The target was an RCK C-terminal domain-containing protein from an unclassified member of the Synechococcaceae, and the sequence used may be just one domain of it. The site lay across a largely hydrophobic set of strands and their neighbouring loops, including a stretch near the N-terminus.

Target sequence: MKDIAPVTMQVWIQPHSLYAGKRLSDIPLPEGCYLLGLVRDHRLLEDNSDLEIEINDYILAVALDPTHTAHLDSVLKRIEKHIEMTGAE

The starting binder was a 120-residue nanobody: QVQLQESGGGLVQPGGSLRLSCAASGLTSGIKIMSWYRQAPGKERELVATTRLSSGSTQYADSVKGRFTISRDNAKNTVSLQMNSLKPEDTAVYYCNLLEYVELEVSFYWGQGTQVTVSS

Backbone model:
């Protein structure tokens, strides 16, 4: 059996990212995916549960099985969506 | 060179306990996450438990929560998996994994595996 080939990614946190101002632990990761840390101001910040995500960070993550890569990518790239307001109670 | 050596596997009756250990050597200052995986015959390898070395925080597969406990012993460079209330479904080869993160690069290292068999 061959070793599993993990897939790593860096995802830029844009101004409207769902995760700006959240902690790394707030990200709803797919099964078998993990956060490694952040790159901020060209510096690597090691992954721990206390890291707060800021605009222009790059989130560094890994999927242990390449079949989870697309799901992980879509989760990390979620953005704030406007909420339609028409006078709801 | 990073080397991982698992131990503690064996044959045990249902309801029994085993303690797996993974001794790491050849480490750099970049060790971050150690995990246990398992692979039953004809099934895909699955994550069982993980621990972050810096914080000691842990994560478990739902199928083992409340029965398995991952822990670290920094004095021995060892991560252990205490397995209680074992079931036949826990029968698998258990692998230790180290994720090392250095200079924006991630490396995985695997042990050779240790067999756990739960059978009457």
């Amino acid at each position: 059996m061959k070793d599993i080939a993990p897939v790593t990614m860096q995802v830029w946190i844009q101004p409207h990212s769902l995760y700006a101002g959240k902690r790394l632990s707030d990200i709803p990761l797919p099964e078998g995916c993990y956060l490694l840390g952040l790159v901020r101001d060209h510096r690597l910040l090691e992954d721990n549960s206390d890291l707060e995500i800021e605009i222009n960070d790059y989130i560094l993550a890994v999927a242990l099985d390449p079949t989870h890569t697309a799901h992980l990518d879509s989760v990390l790239k979620r953005i704030e969506k406007h909420i339609e307001m028409t006078g709801a109670e | 060179q990073v080397q991982l050596q698992e131990s503690g596997g064996g044959l045990v009756q249902p309801g029994g306990s085993l303690r797996l250990s993974c001794a790491a050597s050849g480490l750099t200052s970049g060790i971050k996450i150690m995990s246990w995986y398992r692979q039953a015959p004809g099934k895909e390898r699955e994550l069982v438990a993980t621990t972050r070395l810096s914080s000691g925080s842990t994560q478990y597969a739902d199928s083992v929560k409340g029965r398995f406990t991952i822990s670290r012993d920094n004095a021995k460079n060892t991560v252990s998996l205490q397995m209680n209330s074992l079931k036949p479904e826990d029968t698998a080869v258990y692998y230790c994994n180290l994720l090392e993160y250095v200079e924006l690069e991630v490396s995985f290292y695997w042990g050779q595996g240790t067999q756990v068999t739960v059978s009457s």

Residues are numbered sequentially along each chain, not by an antibody scheme. All structures were predicted, and every verdict on binding came from assessing those models, with nothing measured. Each mutant was built on the best design so far, the template, and compared with it.

The first mutation was Arg52Lys in CDR2, where the arginine hydrogen-bonded to the backbone of target Leu35. The modelled interface was essentially unchanged, and the template stayed. Lysine kept that bond, and binder Ile33 settled against target Leu36. One long cationic donor apparently served as well as the other.

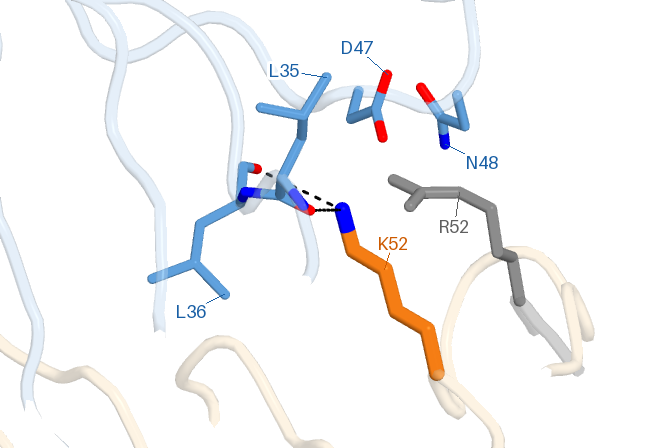
Arg52Lys near target Leu35, Leu36 and Asp47, with the old side chain in gray, the new one in orange and target residues in blue. Throughout, dashed lines are the polar contacts of just the one model drawn; the text follows the consensus of the predictions, so the two can differ.

Tyr101Asp/Phe108Asp replaced two CDR3 aromatics, the tyrosine lying against target Leu44 and Leu60 and the phenylalanine against target Pro6. This mutant was predicted to weaken binding and was dropped. It could not be placed reliably on the target, plausibly because carboxylates are costly to bury against nonpolar side chains.

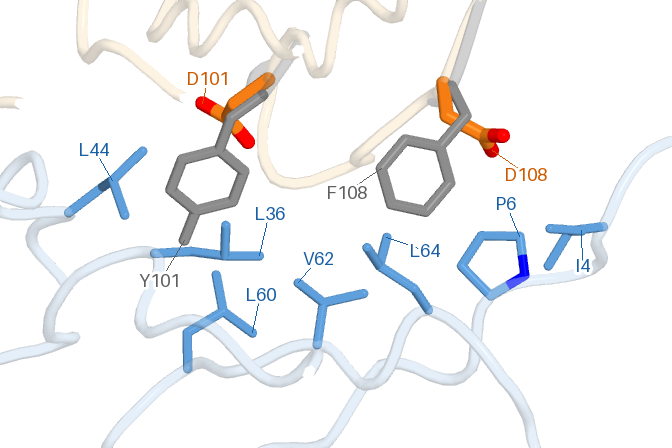
Tyr101Asp/Phe108Asp laid onto the template's pose, near target Pro6, Leu44 and Leu60.

Leu99Trp/Ser107Pro also lay in CDR3. The leucine touched target Val62, while the serine had no consistent partner. The modelled interface deteriorated, so neither mutation was kept. No dependable pose emerged; proline may have distorted the loop, though its effect could not be separated from the tryptophan's.

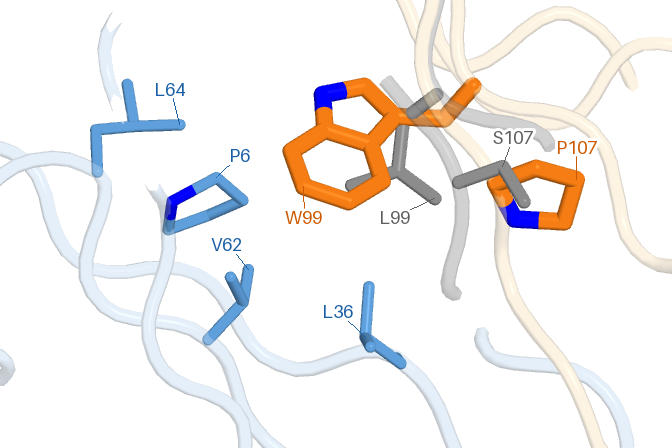
Leu99Trp/Ser107Pro superposed on the template's pose, near target Pro6, Val62 and Leu64.

Arg52Pro/Phe108His altered the residues that met the target's Leu35 backbone and Pro6 ring. Predicted binding held level, leaving the template in place. Pro52 lost the hydrogen bond but rested on target Tyr34, His108 still covered Pro6, and binder Gln59 bonded to the backbone of target Cys33. These contacts may have offset the loss, and position 108 evidently tolerated some polarity.

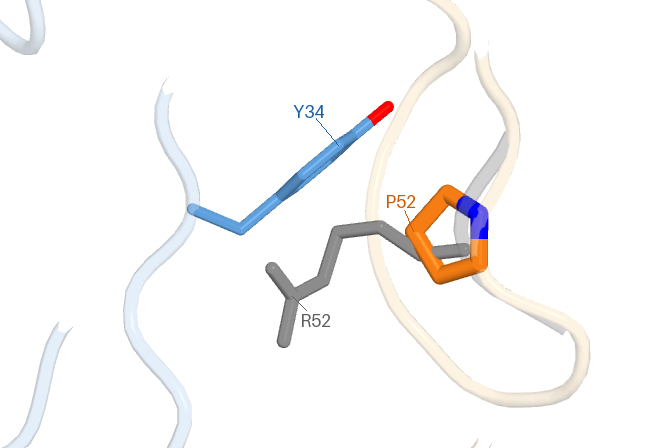
Arg52Pro beside target Tyr34, with the old binder laid onto the new pose.

In Leu99Met/Phe108Asp, the original side chains had contacted target Val62 and Pro6, respectively. The pair was predicted to weaken binding and was discarded. Its pose was uncertain. Asp108 had now appeared in two weaker mutants, making a charge beside Pro6 suspect, although it was never tested alone.

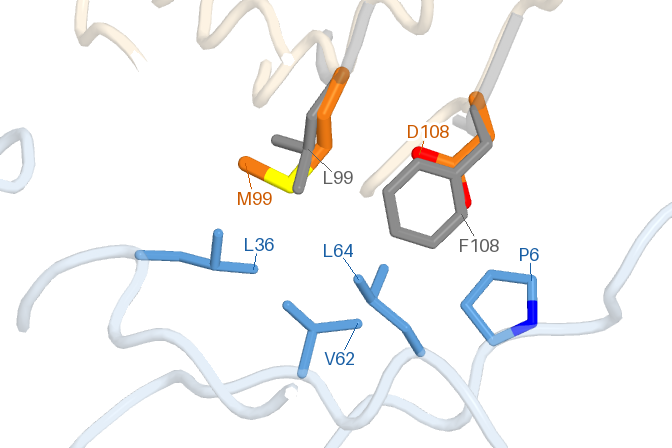
Leu99Met/Phe108Asp laid onto the template's pose, near target Pro6 and Val62.

Ile33Phe/Leu99Trp enlarged a CDR1 residue that grazed target Leu36, along with the leucine over target Val62. The modelled interface neither improved nor deteriorated, and the template stood. Yet Phe33 reached target Tyr34, Leu36 and Leu64, while Trp99 spread over target Pro6, Thr8, Leu36, Val62 and Leu64. The contacts did not explain the lack of gain. They did show that Trp99 could fit, at least alongside Phe33.

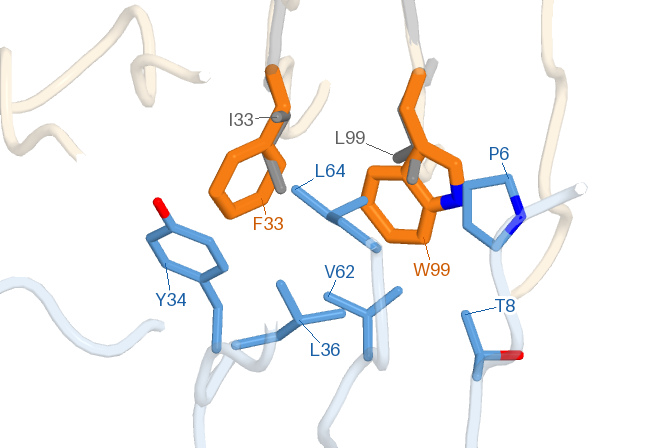
Ile33Phe/Leu99Trp among target Pro6, Tyr34, Leu36, Val62 and Leu64, with the old binder laid onto the new pose.

Ser54Gly removed a CDR2 side chain with no regular hold on the target. Predicted binding was about the same, and the serine stayed. There had been little to lose, but the mutant's placement was too uncertain to say more.

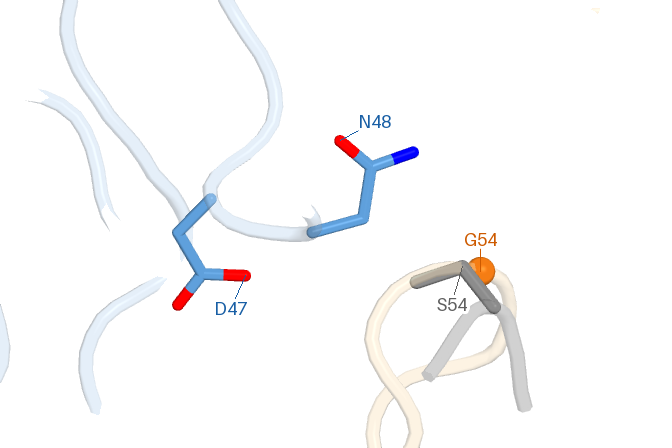
Ser54Gly near target Asp47 and Asn48.

Arg52Leu put a hydrocarbon in place of the donor to target Leu35. It made no real difference to the modelled interface and was not adopted. Leu52 leaned on target Tyr34, whose backbone also bonded to binder Thr50, while binder Ile33 and Tyr37 met target Leu36 and Ile4, respectively. As with proline, other contacts seemed able to stand in for the Leu35 bond.

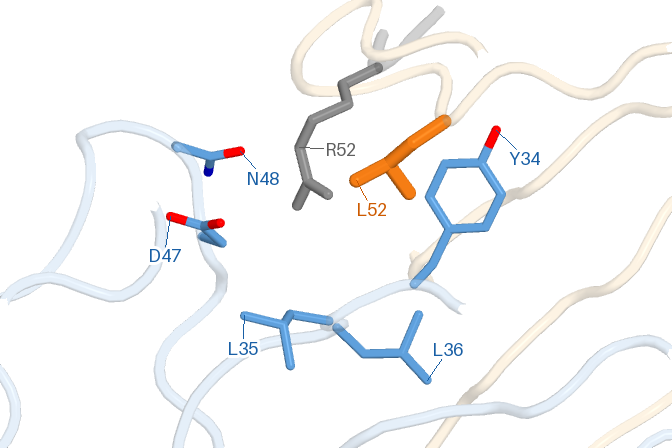
Arg52Leu beside target Tyr34, Leu35 and Asp47.

Arg52Tyr/Leu104Arg changed that same donor and a CDR3 leucine that brushed target Gln10, Val39 and Leu44. The modelled interface deteriorated, and the mutant was set aside. With no trustworthy pose, the cause was unclear: arginine may have suited the nonpolar Val39 and Leu44 poorly, or tyrosine may have crowded CDR2.

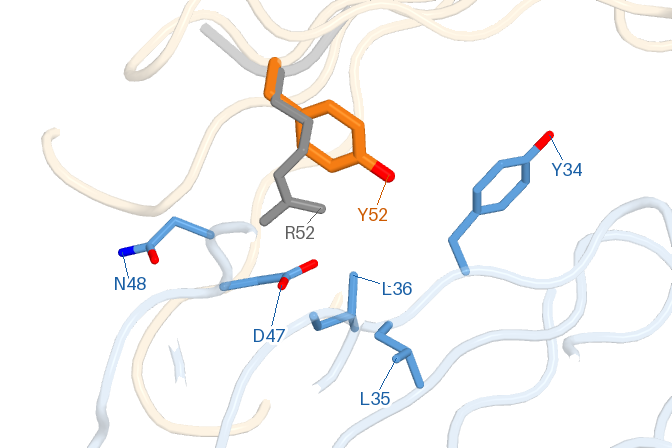
Arg52Tyr laid onto the template's pose, near target Tyr34, Leu35 and Asp47.

Arg52Lys/Leu104Phe addressed the same two residues, one bonded to target Leu35 and the other skimming the patch around target Val39. It was predicted to strengthen binding and became the template. Phe104 packed against Val39. Lys52 kept the Leu35 bond, lay along target Tyr34 and formed a salt bridge with target Asp47. Binder Ser57 and Gln59 also bonded to the backbone of target Tyr34 and Cys33, respectively. Since Lys52 alone had been neutral, the gain probably needed the larger hydrophobe at 104, by itself or in concert with the lysine.

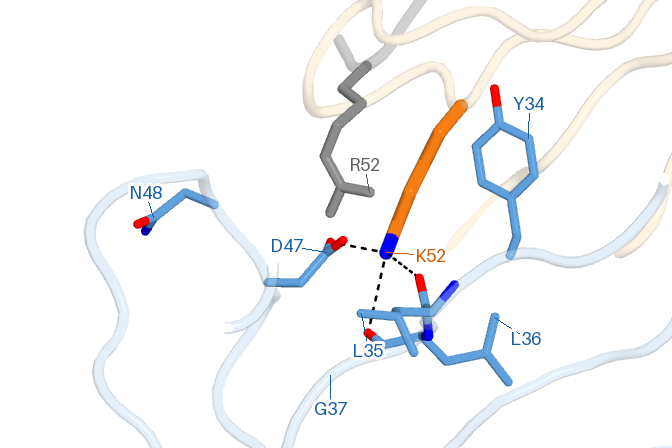
Arg52Lys, from the Arg52Lys/Leu104Phe mutant, near target Tyr34, Leu35 and Asp47.

Next came Ile33Thr/Tyr101Asp. In the new template, the isoleucine touched target Tyr34, and the tyrosine covered target Leu36, Leu44 and Leu60. The modelled interface deteriorated sharply, and both mutations were rejected. No convincing pose was found. Aspartate facing a cluster of leucines was the likeliest cause, consistent with the earlier Asp101 mutant, though the smaller, more polar Thr33 may have contributed.

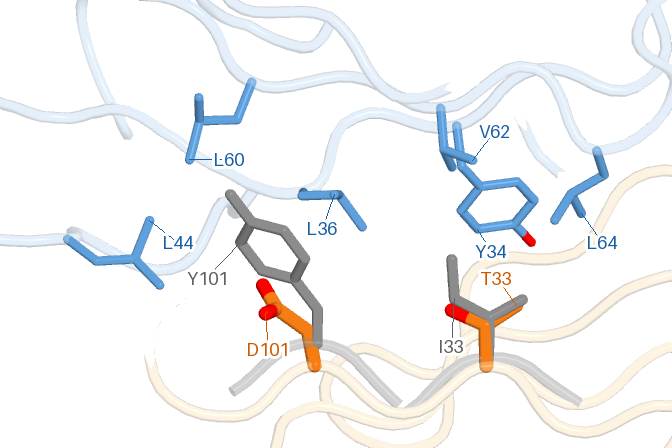
Ile33Thr/Tyr101Asp laid onto the template's pose, near target Tyr34, Leu36, Leu44 and Leu60.

Leu99Ile/Phe108Tyr modified a leucine that now touched target Pro6 and Val62, and a ring resting on target Ala5 and Pro6. These mutations were predicted to weaken binding and went no further. Tyr108 kept its packing and added a bond to the Pro6 backbone, but Ile99 no longer reached Val62. Binder Ile33 shifted from target Tyr34 to Leu36, and binder Lys52 and Ser57 also lost their contacts with Tyr34. Those losses may have outweighed the new bond.

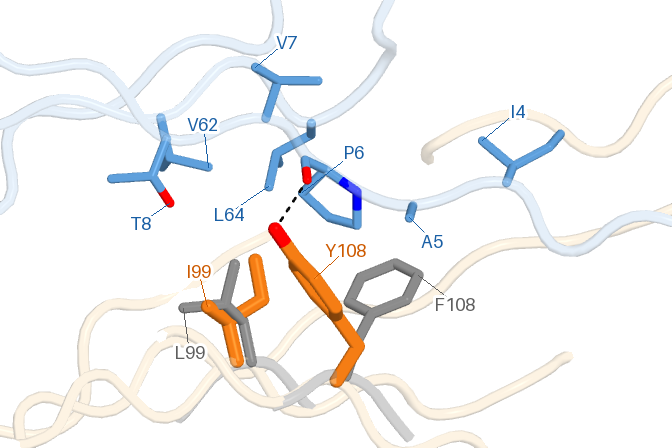
Leu99Ile/Phe108Tyr near target Ala5, Pro6 and Val62.

Ser35Gln lengthened a residue at the end of CDR1 that only just reached target Leu64. The modelled interface deteriorated, so serine was retained. The mutant had no well-defined pose, perhaps because a longer polar side chain could not be accommodated against that leucine.

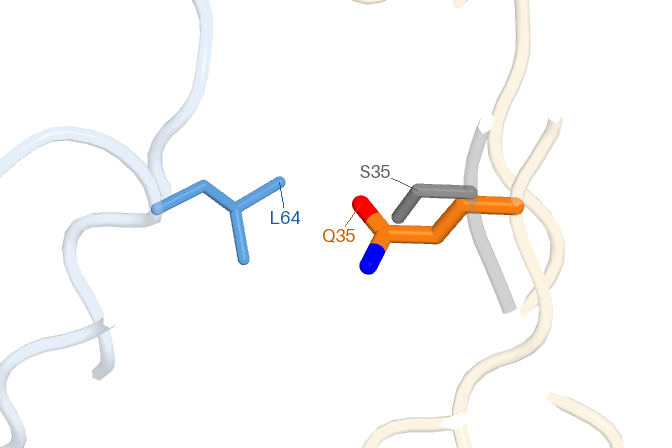
Ser35Gln next to target Leu64.

Ser57Asn/Phe108Gln combined a mutation in CDR2, where the serine made a backbone hydrogen bond with target Tyr34, with one at the ring over target Ala5 and Pro6. It was predicted to strengthen binding greatly and took over as the template. Asn57 preserved the backbone bond, while Gln108 stayed against Pro6 and bonded to the backbone of target Ile4. Binder Thr50 gained a hydrogen bond to target Tyr34, Tyr101 reached target Thr8, and framework Trp110 met target Ile4. In exchange, binder Tyr37 lost a bond to the target's Leu64 backbone and Gln59 slipped off Tyr34. A neutral amide plausibly suited the target's N-terminal backbone, but neither mutation was tested alone, and the gain may have reflected the wider resettling.

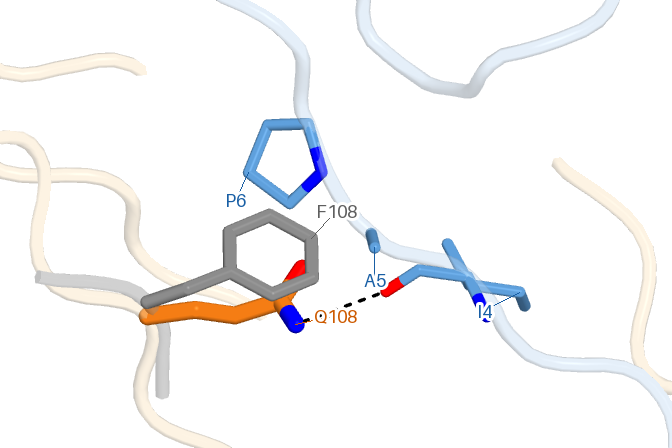
Phe108Gln, from the Ser57Asn/Phe108Gln mutant, beside target Ile4, Ala5 and Pro6.

Val106Leu extended a CDR3 side chain that sat on target Thr8. The modelled interface improved, and the mutation was carried into the template. Leu106 kept Thr8 and also reached target Pro6, so the extra length probably buried more nonpolar surface.

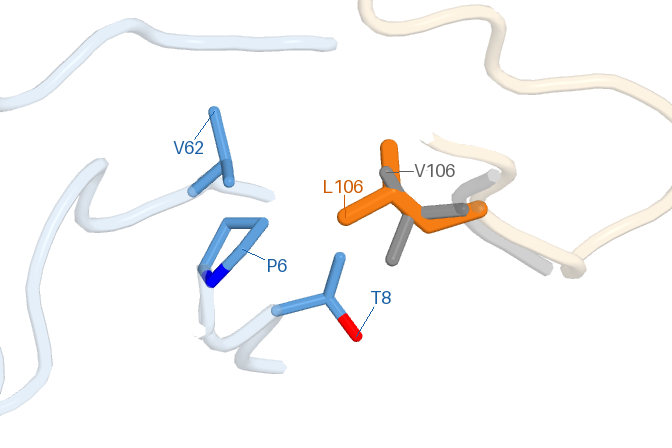
Val106Leu near target Pro6, Thr8 and Val62.

Ser55Thr added a methyl group to a CDR2 residue without a steady target contact. Predicted binding did not move appreciably, and the template was kept. Thr55 merely brushed target Asp47, presumably too peripheral a contact to matter.

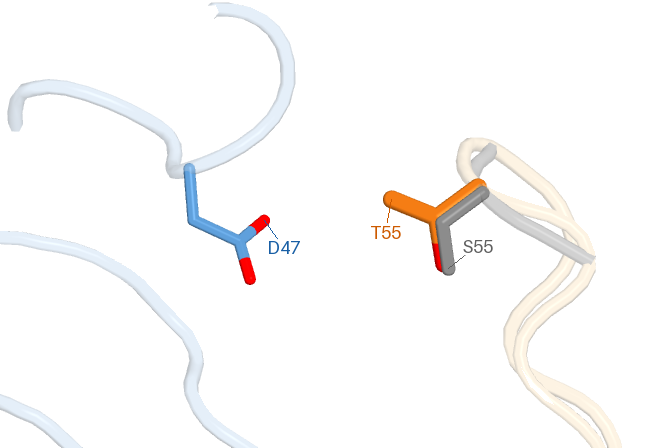
Ser55Thr near target Asp47.

Tyr101Phe removed the hydroxyl from the ring lying on target Thr8, Leu36, Leu44 and Leu60. The modelled interface was much as before, so tyrosine stayed. Phe101 held the same contacts, and binder Phe104 additionally touched Leu60. The ring, rather than its hydroxyl, appeared to do the work.

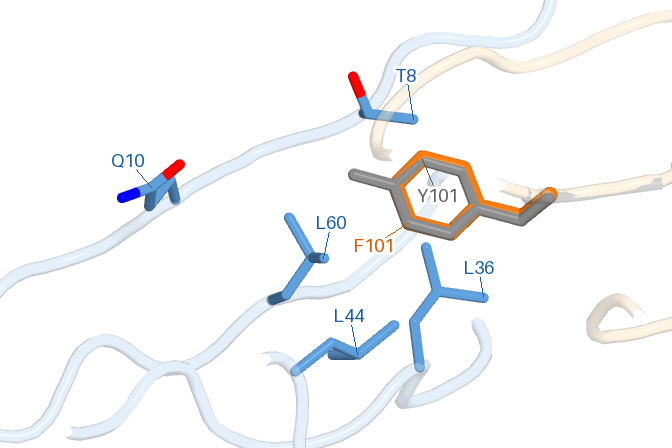
Tyr101Phe among target Thr8, Leu36, Leu44 and Leu60.

The best design overall carried Arg52Lys/Ser57Asn/Leu104Phe/Val106Leu/Phe108Gln. It had a confidently modelled interface and was predicted to bind far more strongly than the starting nanobody.

Final sequence: QVQLQESGGGLVQPGGSLRLSCAASGLTSGIKIMSWYRQAPGKERELVATTKLSSGNTQYADSVKGRFTISRDNAKNTVSLQMNSLKPEDTAVYYCNLLEYVEFELSQYWGQGTQVTVSS

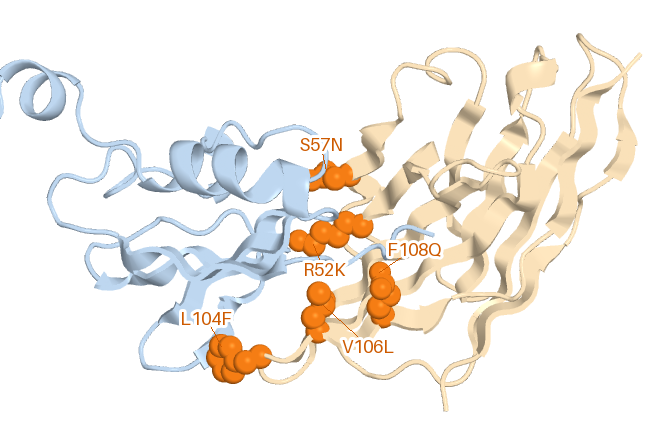
The whole final complex, with the target in pale blue, the binder in pale orange and side chains that differ from the start as orange spheres.

Taken together, the predictions favored hydrophobic CDR3 side chains over the target's strands. That meant an aromatic ring at binder position 101 for target Leu36, Leu44 and Leu60, phenylalanine at 104 for target Val39 and Leu44, and leucine at 106 for target Pro6 and Thr8. No mutant that replaced binder Leu99 improved on its template.

Around that core, the models favored hydrogen bonds to the target's backbone: binder Gln108 to Ile4, Gln59 to Gly32 and Cys33, and Thr50, Thr51 and Asn57 to Tyr34, whose side chain also offered a packing surface. Binder Lys52 bridged to target Asp47 in the best design, although that position had tolerated leucine and proline in the starting background.

The predictions argued against lengthening binder Ser35 to glutamine and, on the evidence of double mutants only, against aspartate at 101 or 108, arginine at 104 and proline at 107. Extra bulk at 33 and 99 brought no predicted gain. What the models favored was a well-fitted nonpolar centre, free of buried charge, with polar groups at its edges where the target's backbone could accept them.